User: What surface does this antibody Fv cover on its target, a DUF4286 domain-containing protein from unclassified Bacteroidota?

Target: MYIYNVTIKIDKSIEEEWLKWMNTEHIQEVIGTGLFHDYSFMELLEPQDEDGRTFVVQYYTNSLDKYNEYSTQHAMALRDKGIEKFGQQFVAFRTLLKKHI

Starting design: VH: DVQLQESGPSLVKPSQTLSLTCSVTGDLVTNMAWSWIRKFPGNRLEYMGYVPFNENTYYNPSLKSRISITRDTSKNQYYLDLNSVTTEDTATYYCANYIVGYWGQGTLVTVSA VL: DIVLTQSPATLSVTPGNSVSLSCRASQSVSRNLHWYQQKSHESPRLLIKYASYLESGIPSRFRGRGRGTRFRLSINSVETEDFGMYFCQQDYKRNYTFGGGTKLEIK

Predicted structure:
């Protein structure tokens, strides 16, 4: 199983709006591609930055081809929506994980 | 292969509720978000809404007071209920996946006295 | 709502010639613009996703381009099977919307 892992630090000023957007719109759009079958949404509790909070969203798939389709065809368009809405008030770091256990 | 099939009445009287079923084969209804789209006479298409796998459903604001989209995981189906229809709701109704790549065959629903 | 304006409304073409169809958005939709084909008595079929990515199984004579507010669908050497309706659709901002369509017909 493969995990598309996104770590996001957000500015304090957008917390309420960003959390609402993530939970009611963005995650649904990623899952709506049909390329991931489940997700987890978590907060990074340590270390805590007084200027912002850090979250992790993980999207699960059993197919590397589905991840590659997402990465090459969908990812940029969905990222553009977040950048347009929130600008530089968040930063994201993206990794692909393979589950060994 | 994912396949979608609409079913329901072809004729509904004004003020009644239009109820349609979409049967999903080739995938579980819980694995994706599923939508309803309609095509009016004159080729105008309208996105009506979708039900995601976590059931936080989105509705087109113009329909929000009248529309309900639900699903039944045991039957692998999802549903459209549109209340208080008028002749302006006469259209071909399609079920589709959320990122609209696959469409059902469509079912014409006529609203007439 | 984001209005998508398609032009021309009807495009007459002789098979073998090339055409270009236009879709203009009332505000930027970035690259979140998709193209569908609908032939008589058929369901719509996705041709191009995200302005330029050809859907699997679609002939390479179809090509999309554009970003922001201006988008085009090109068909090189139109074949008889290509006649029908073409729609653009945006999923950038809810409420999602469709263009009014372009009818491609034989000249």

Advisor: The site in question spans two helical stretches, a short loop and part of a strand, with many charged and polar side chains. All structures and binding effects here are computed estimates, with no experimental test behind them. Binder residues are marked heavy or light and numbered sequentially along each chain; unmarked residues are the target's.

User: The first candidate has heavy F to H at position 53. The start has no reliable pose to read contacts from. Is this a gain or a loss for binding?

Advisor: A predicted gain, so it becomes the parent, the design that further edits build on. Heavy H53 rests against target Q28, I31 and Y39 and hydrogen-bonds to Y39. Histidine probably suits this partly polar patch by keeping a flat ring while adding nitrogens that can hydrogen-bond.

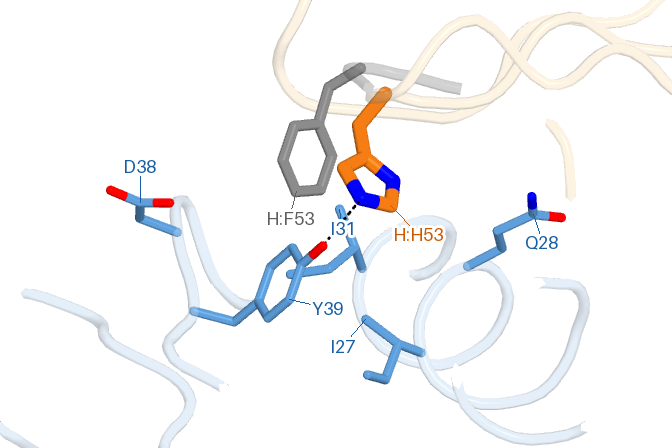
Heavy F to H at position 53, with the old side chain gray, the new one orange, and target residues including Q28, I31 and Y39 blue. The close-ups each come from a single predicted structure, whose polar contacts are dashed; the description keeps to bonds found in a majority of the models.

User: Next come heavy Y to F at position 98 and light Y to T at position 53. The heavy tyrosine hydrogen-bonds to E29 and touches G32; the light one bonds to the T72 backbone and touches Q73. Is binding better or worse?

Advisor: Worse, by prediction, so the parent stays. The candidate cannot be placed reliably. Losing the tyrosines' hydrogen bonds may contribute, but the edits cannot be judged separately.

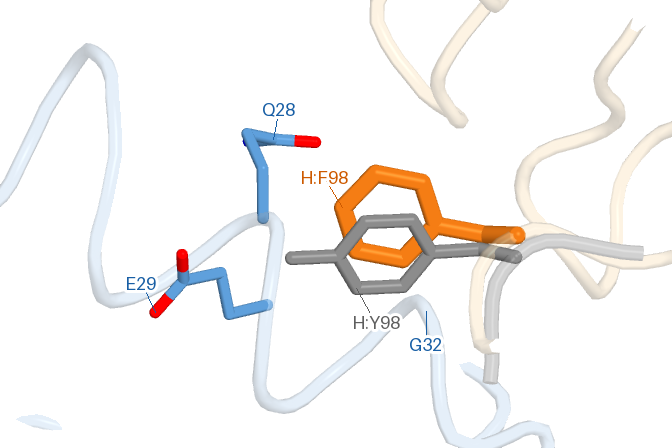
Heavy Y to F at position 98, near target Q28, E29 and G32.

User: Heavy N56 grazes T24 and Q28, while light Y50 lies against Q73, H74 and A77 and hydrogen-bonds to H74. Classify heavy N to V at position 56 with light Y to D at position 50: affinity-enhancing, affinity-reducing or neutral?

Advisor: Strongly affinity-reducing in the model, with no dependable pose, and neither edit is kept. I suspect the light edit more, since a short, charged aspartate cannot cover the helix as a ring does.

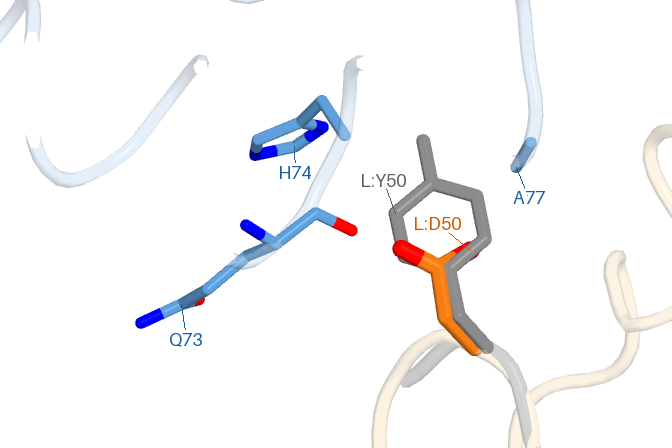
Light Y to D at position 50, laid onto the parent's pose beside target Q73, H74 and A77.

User: Heavy N31 only brushes I31, G34, F36 and H37. Light Y92 contacts K81 and E84, with a backbone hydrogen bond to K81. Can heavy N to Y at position 31 plus light Y to W at position 92 out-bind the parent?

Advisor: Yes, it is predicted to, and both edits carry forward. Heavy Y31 settles against H37 and D38, while light W92 keeps the old contacts and reaches D80. Larger rings plausibly cover more surface at both places, though either could account for the gain.

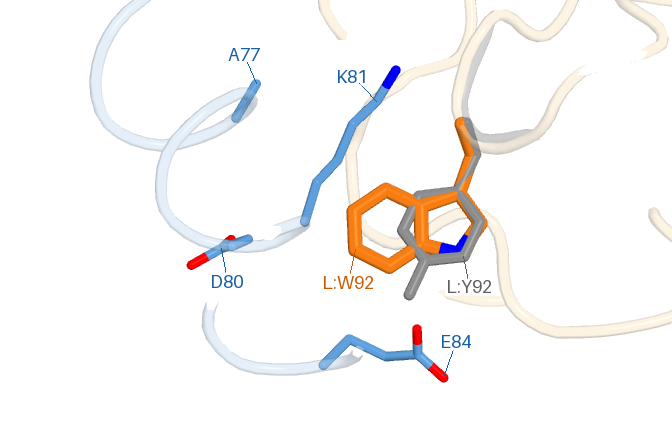
Light Y to W at position 92, near target D80, K81 and E84.

User: Take heavy Y to N at position 31 with light Y to D at position 96. The heavy ring sits on H37 and D38, and the light one just reaches E29. Gain or loss?

Advisor: A large predicted loss, leaving no trustworthy pose, so the parent stands. An earlier parent docks with heavy N31, which casts suspicion on light D96, whose negative charge may repel E29.

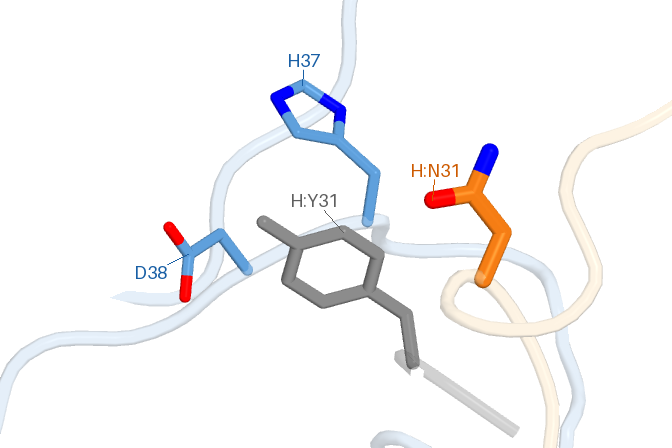
Heavy Y to N at position 31, beside target H37 and D38.

User: I'm deciding whether to order heavy I to N at position 99 with light Y to I at position 53. Heavy I99 contacts G32 and T33; light Y53 touches Q73 and bonds to the T72 backbone. Better or worse?

Advisor: Better; predicted binding improves, and this is the new parent. Heavy N99 hydrogen-bonds to the E29 backbone and touches G32, while light I53 retains the Q73 contact. Elsewhere, heavy H53 leaves Q28 and I31, and light S30 loses a hydrogen bond to D80. The new bond may help, but the contacts do not fully explain the gain.

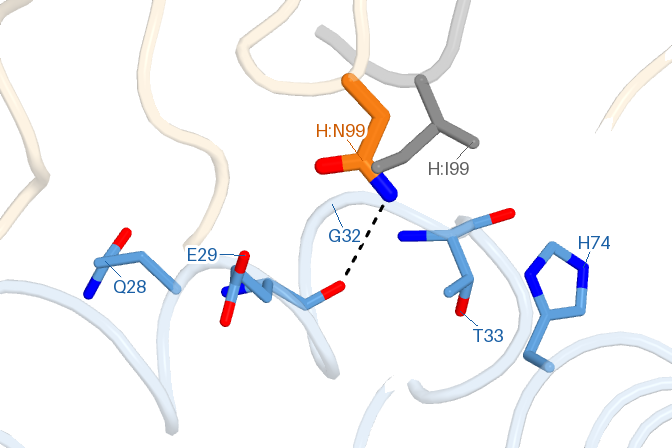
Heavy I to N at position 99, near target E29, G32 and T33.

User: Classify light Y to I at position 50 with light R to K at position 94. The tyrosine covers Q73, H74 and A77, and the arginine forms a salt bridge with E25.

Advisor: Sharply affinity-reducing, as computed, and not kept. No convincing pose emerges. Isoleucine cannot hydrogen-bond to H74, and lysine keeps the charge without arginine's broad bonding group; either could matter.

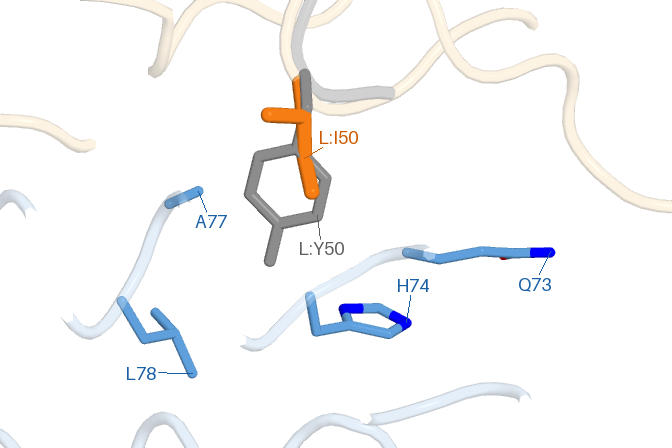
Light Y to I at position 50, laid onto the parent's pose near target Q73, H74 and A77.

User: With those same contacts at stake, can light Y to M at position 50 plus light R to V at position 94 out-bind the parent?

Advisor: No, it is expected to fall far short, again without a settled pose, and the parent remains. Valine cannot form the salt bridge, and flexible methionine is probably a poor substitute for a ring with a hydroxyl.

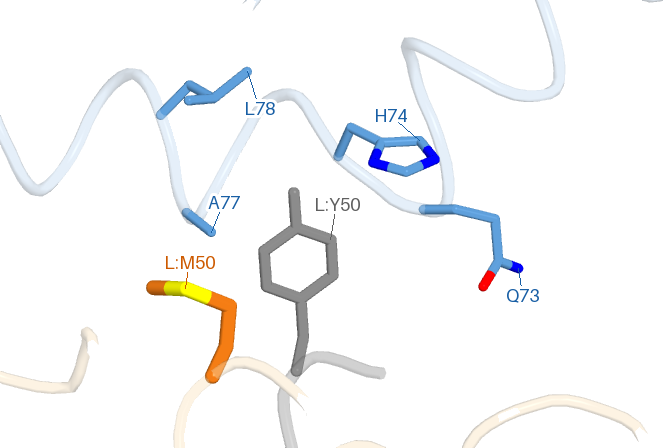
Light Y to M at position 50, near target Q73, H74 and A77.

User: Heavy Y98 now rests on Q28 and E29, and light S30 skims D80. Is heavy Y to I at position 98 with light S to A at position 30 a gain or a loss?

Advisor: A loss in the model, so both edits are dropped. Neither new residue holds a lasting contact with the target. The tyrosine has more contact to lose, making isoleucine's shorter reach the likelier cause.

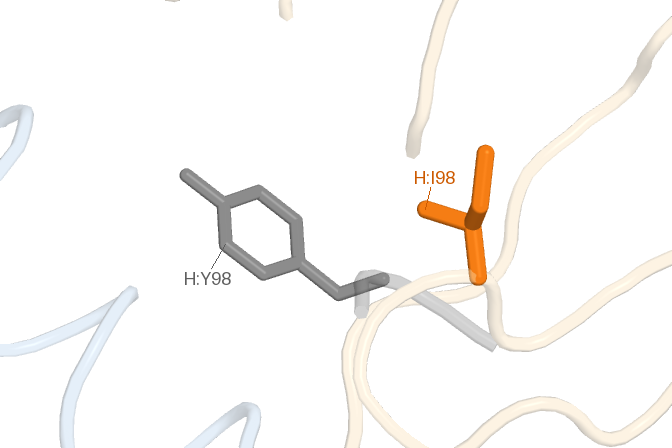
Heavy Y to I at position 98, with the parent laid onto the candidate's pose.

User: Heavy L28 lies against G34 in the target's loop. Does heavy L to W at position 28 bind better or worse?

Advisor: Neither; predicted binding is about the same, and the parent is retained. Heavy W28 finds no stable contact, while heavy M32 gains one with G32 and light K49 with H74. These changes may offset each other.

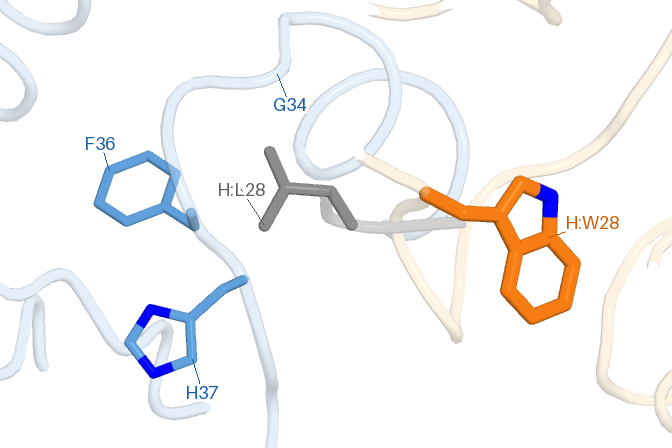
Heavy L to W at position 28, near target G34, F36 and H37.

User: Classify light R to N at position 94 alone. The arginine lies against E25 and pairs with its charge.

Advisor: Heavily affinity-reducing, by prediction, so the arginine stays. Light N94 hardly reaches E25. This single edit isolates the position, and the likely cause is that a short, neutral amide cannot replace the salt bridge. That also fits the loss with valine, while the lysine candidate leaves open whether charge alone suffices.

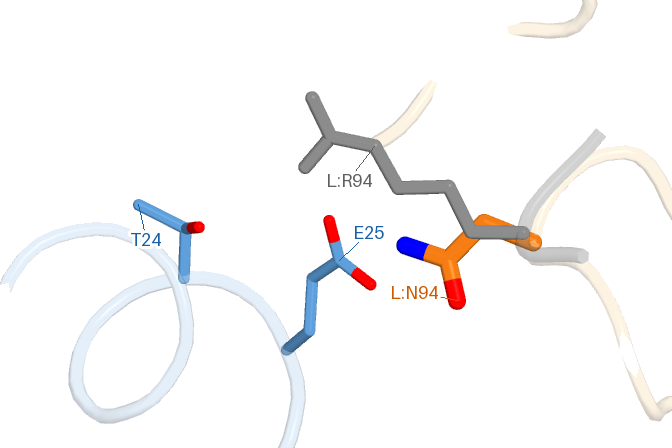
Light R to N at position 94, beside target T24 and E25.

User: Heavy P52 touches Q28, and light W92 spans D80, K81 and E84. Can heavy P to Y at position 52 with light W to D at position 92 out-bind the parent?

Advisor: No, modelled binding falls far short, with no credible pose, and the edits are discarded. Aspartate removes the ring and brings negative charge near D80 and E84, while replacing proline may reshape or crowd the heavy loop. Either could be responsible.

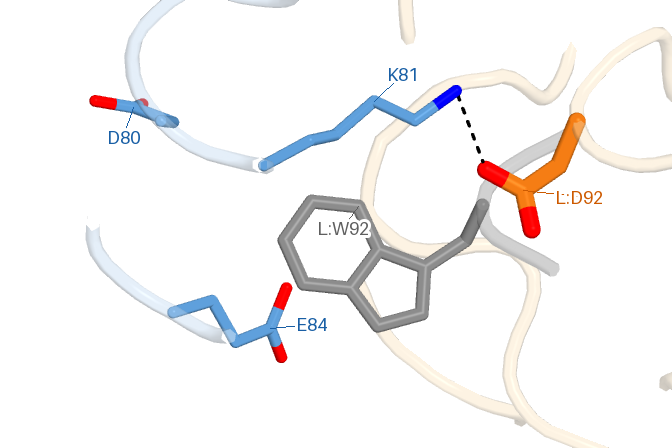
Light W to D at position 92, near target D80, K81 and E84.

User: This candidate combines heavy Y to F at position 31, heavy M to Q at position 32, heavy A to G at position 33 and light N to S at position 32. Heavy Y31 hydrogen-bonds to D38 and touches Y39. The others make faint contacts: heavy M32 with I31, G32 and G34, heavy A33 with Q28, and light N32 with A77 and K81. Gain or loss?

Advisor: A predicted gain, and all four edits enter the parent. Heavy F31 rests on H37 and D38, heavy Q32 grazes G34, and heavy G33 has no persistent contact. Light S32 still brushes A77 and K81, and light S30 regains its hydrogen bond to D80. The loops may seat more comfortably, but no single edit can take the credit.

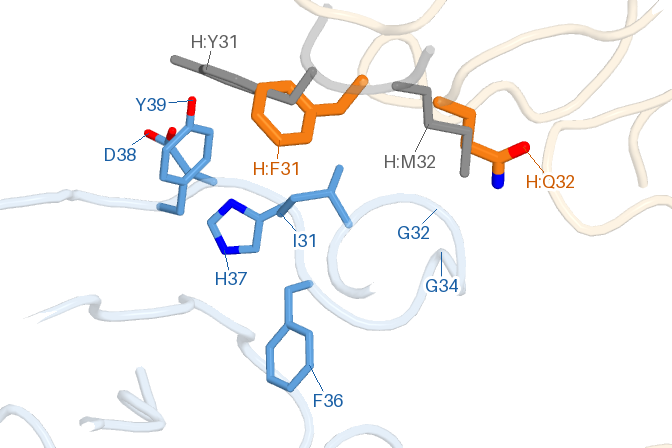
Heavy Y to F at position 31 and M to Q at position 32, near target G34, H37, D38 and Y39.

User: What about light S to Y at position 32 with light K to G at position 49? The serine skims A77 and K81, and the lysine, a framework residue, lies against Q73 and hydrogen-bonds to it. Better or worse?

Advisor: Far worse in predicted binding, so the parent holds. Light Y32 presses on A77 and K81 and bonds to their backbones, but light G49 is out of contact and the pose shifts. Heavy Y98 loses G32, light Y50 loses Q73, and light S30 loses its D80 bond. Added bulk may displace the binder, or the lysine may be a needed anchor.

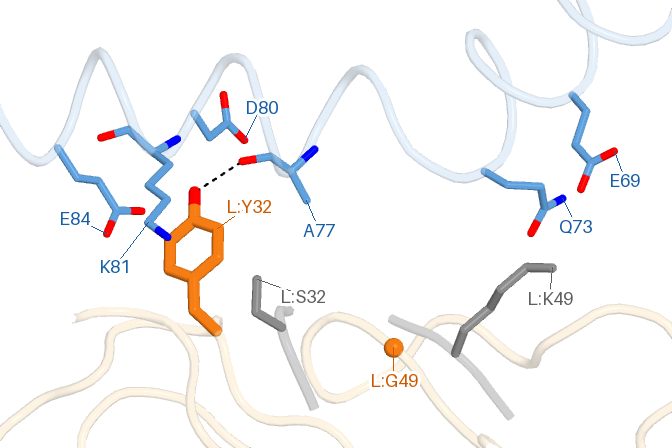
Light S to Y at position 32 and K to G at position 49, near target Q73, A77 and K81.

User: Classify heavy Y to R at position 98, heavy N to D at position 99, light R to W at position 31 and light Y to D at position 50 together. Heavy Y98 covers Q28, E29 and G32, and heavy N99 grazes G32 and T33. Light R31 contacts M76 and A77 and salt-bridges D80, while light Y50 holds Q73, H74 and A77.

Advisor: Severely affinity-reducing in the prediction, with no reliable placement, so nothing carries forward. Removing two contacting rings and a salt bridge probably strips away too much, though each edit's share is unknown.

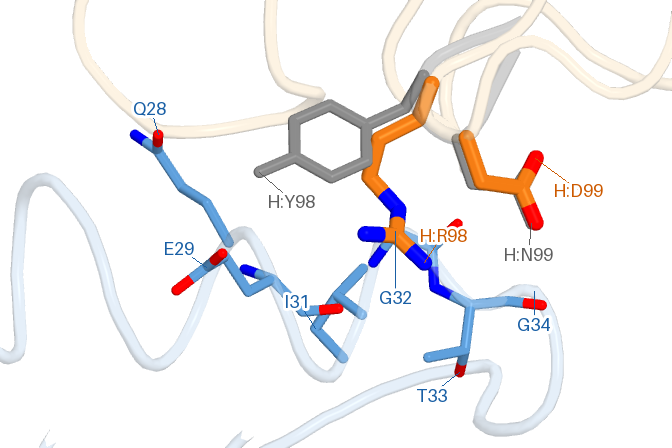
Heavy Y to R at position 98 and N to D at position 99, laid onto the parent's pose near target Q28, E29, G32 and T33.

User: Which design is best overall?

Advisor: The current parent, which has a confidently modelled interface and far better predicted binding than the start. It carries heavy F31, Q32, G33, H53 and N99, and light S32, I53 and W92.

Final design: VH: DVQLQESGPSLVKPSQTLSLTCSVTGDLVTFQGWSWIRKFPGNRLEYMGYVPHNENTYYNPSLKSRISITRDTSKNQYYLDLNSVTTEDTATYYCANYNVGYWGQGTLVTVSA VL: DIVLTQSPATLSVTPGNSVSLSCRASQSVSRSLHWYQQKSHESPRLLIKYASILESGIPSRFRGRGRGTRFRLSINSVETEDFGMYFCQQDWKRNYTFGGGTKLEIK

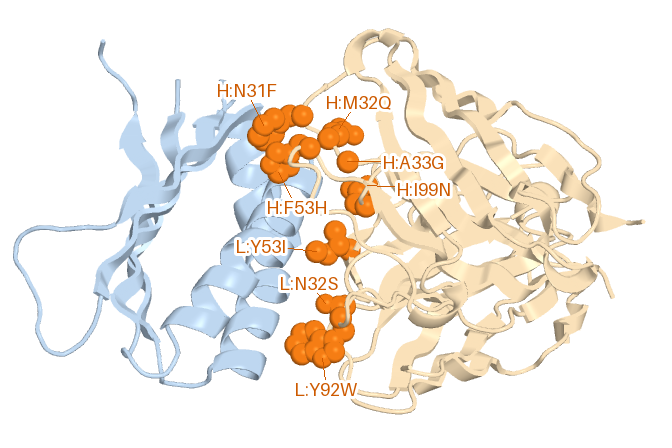
The whole final complex, with the target pale blue, the binder pale orange, and side chains that differ from the start as orange spheres.

User: What does this target want from a binder?

Advisor: The predictions favor arginines facing its acids: light R94 at E25, the best-supported case, and light R31 at D80. They also favor rings across its surface: light Y50 on Q73, H74 and A77; light W92 on D80, K81 and E84; heavy Y98 on Q28, E29 and G32; heavy H53 on I31 and Y39; and heavy F31 on H37 and D38. Polar light K49 and light S30 add hydrogen bonds to Q73 and D80, respectively.

They disfavor giving up the E25 salt bridge. On the less certain evidence of combined edits, they also disfavor replacing light Y50 or heavy Y98, placing aspartate at light positions 50, 92 or 96, and adding bulk at light position 32 while removing light K49.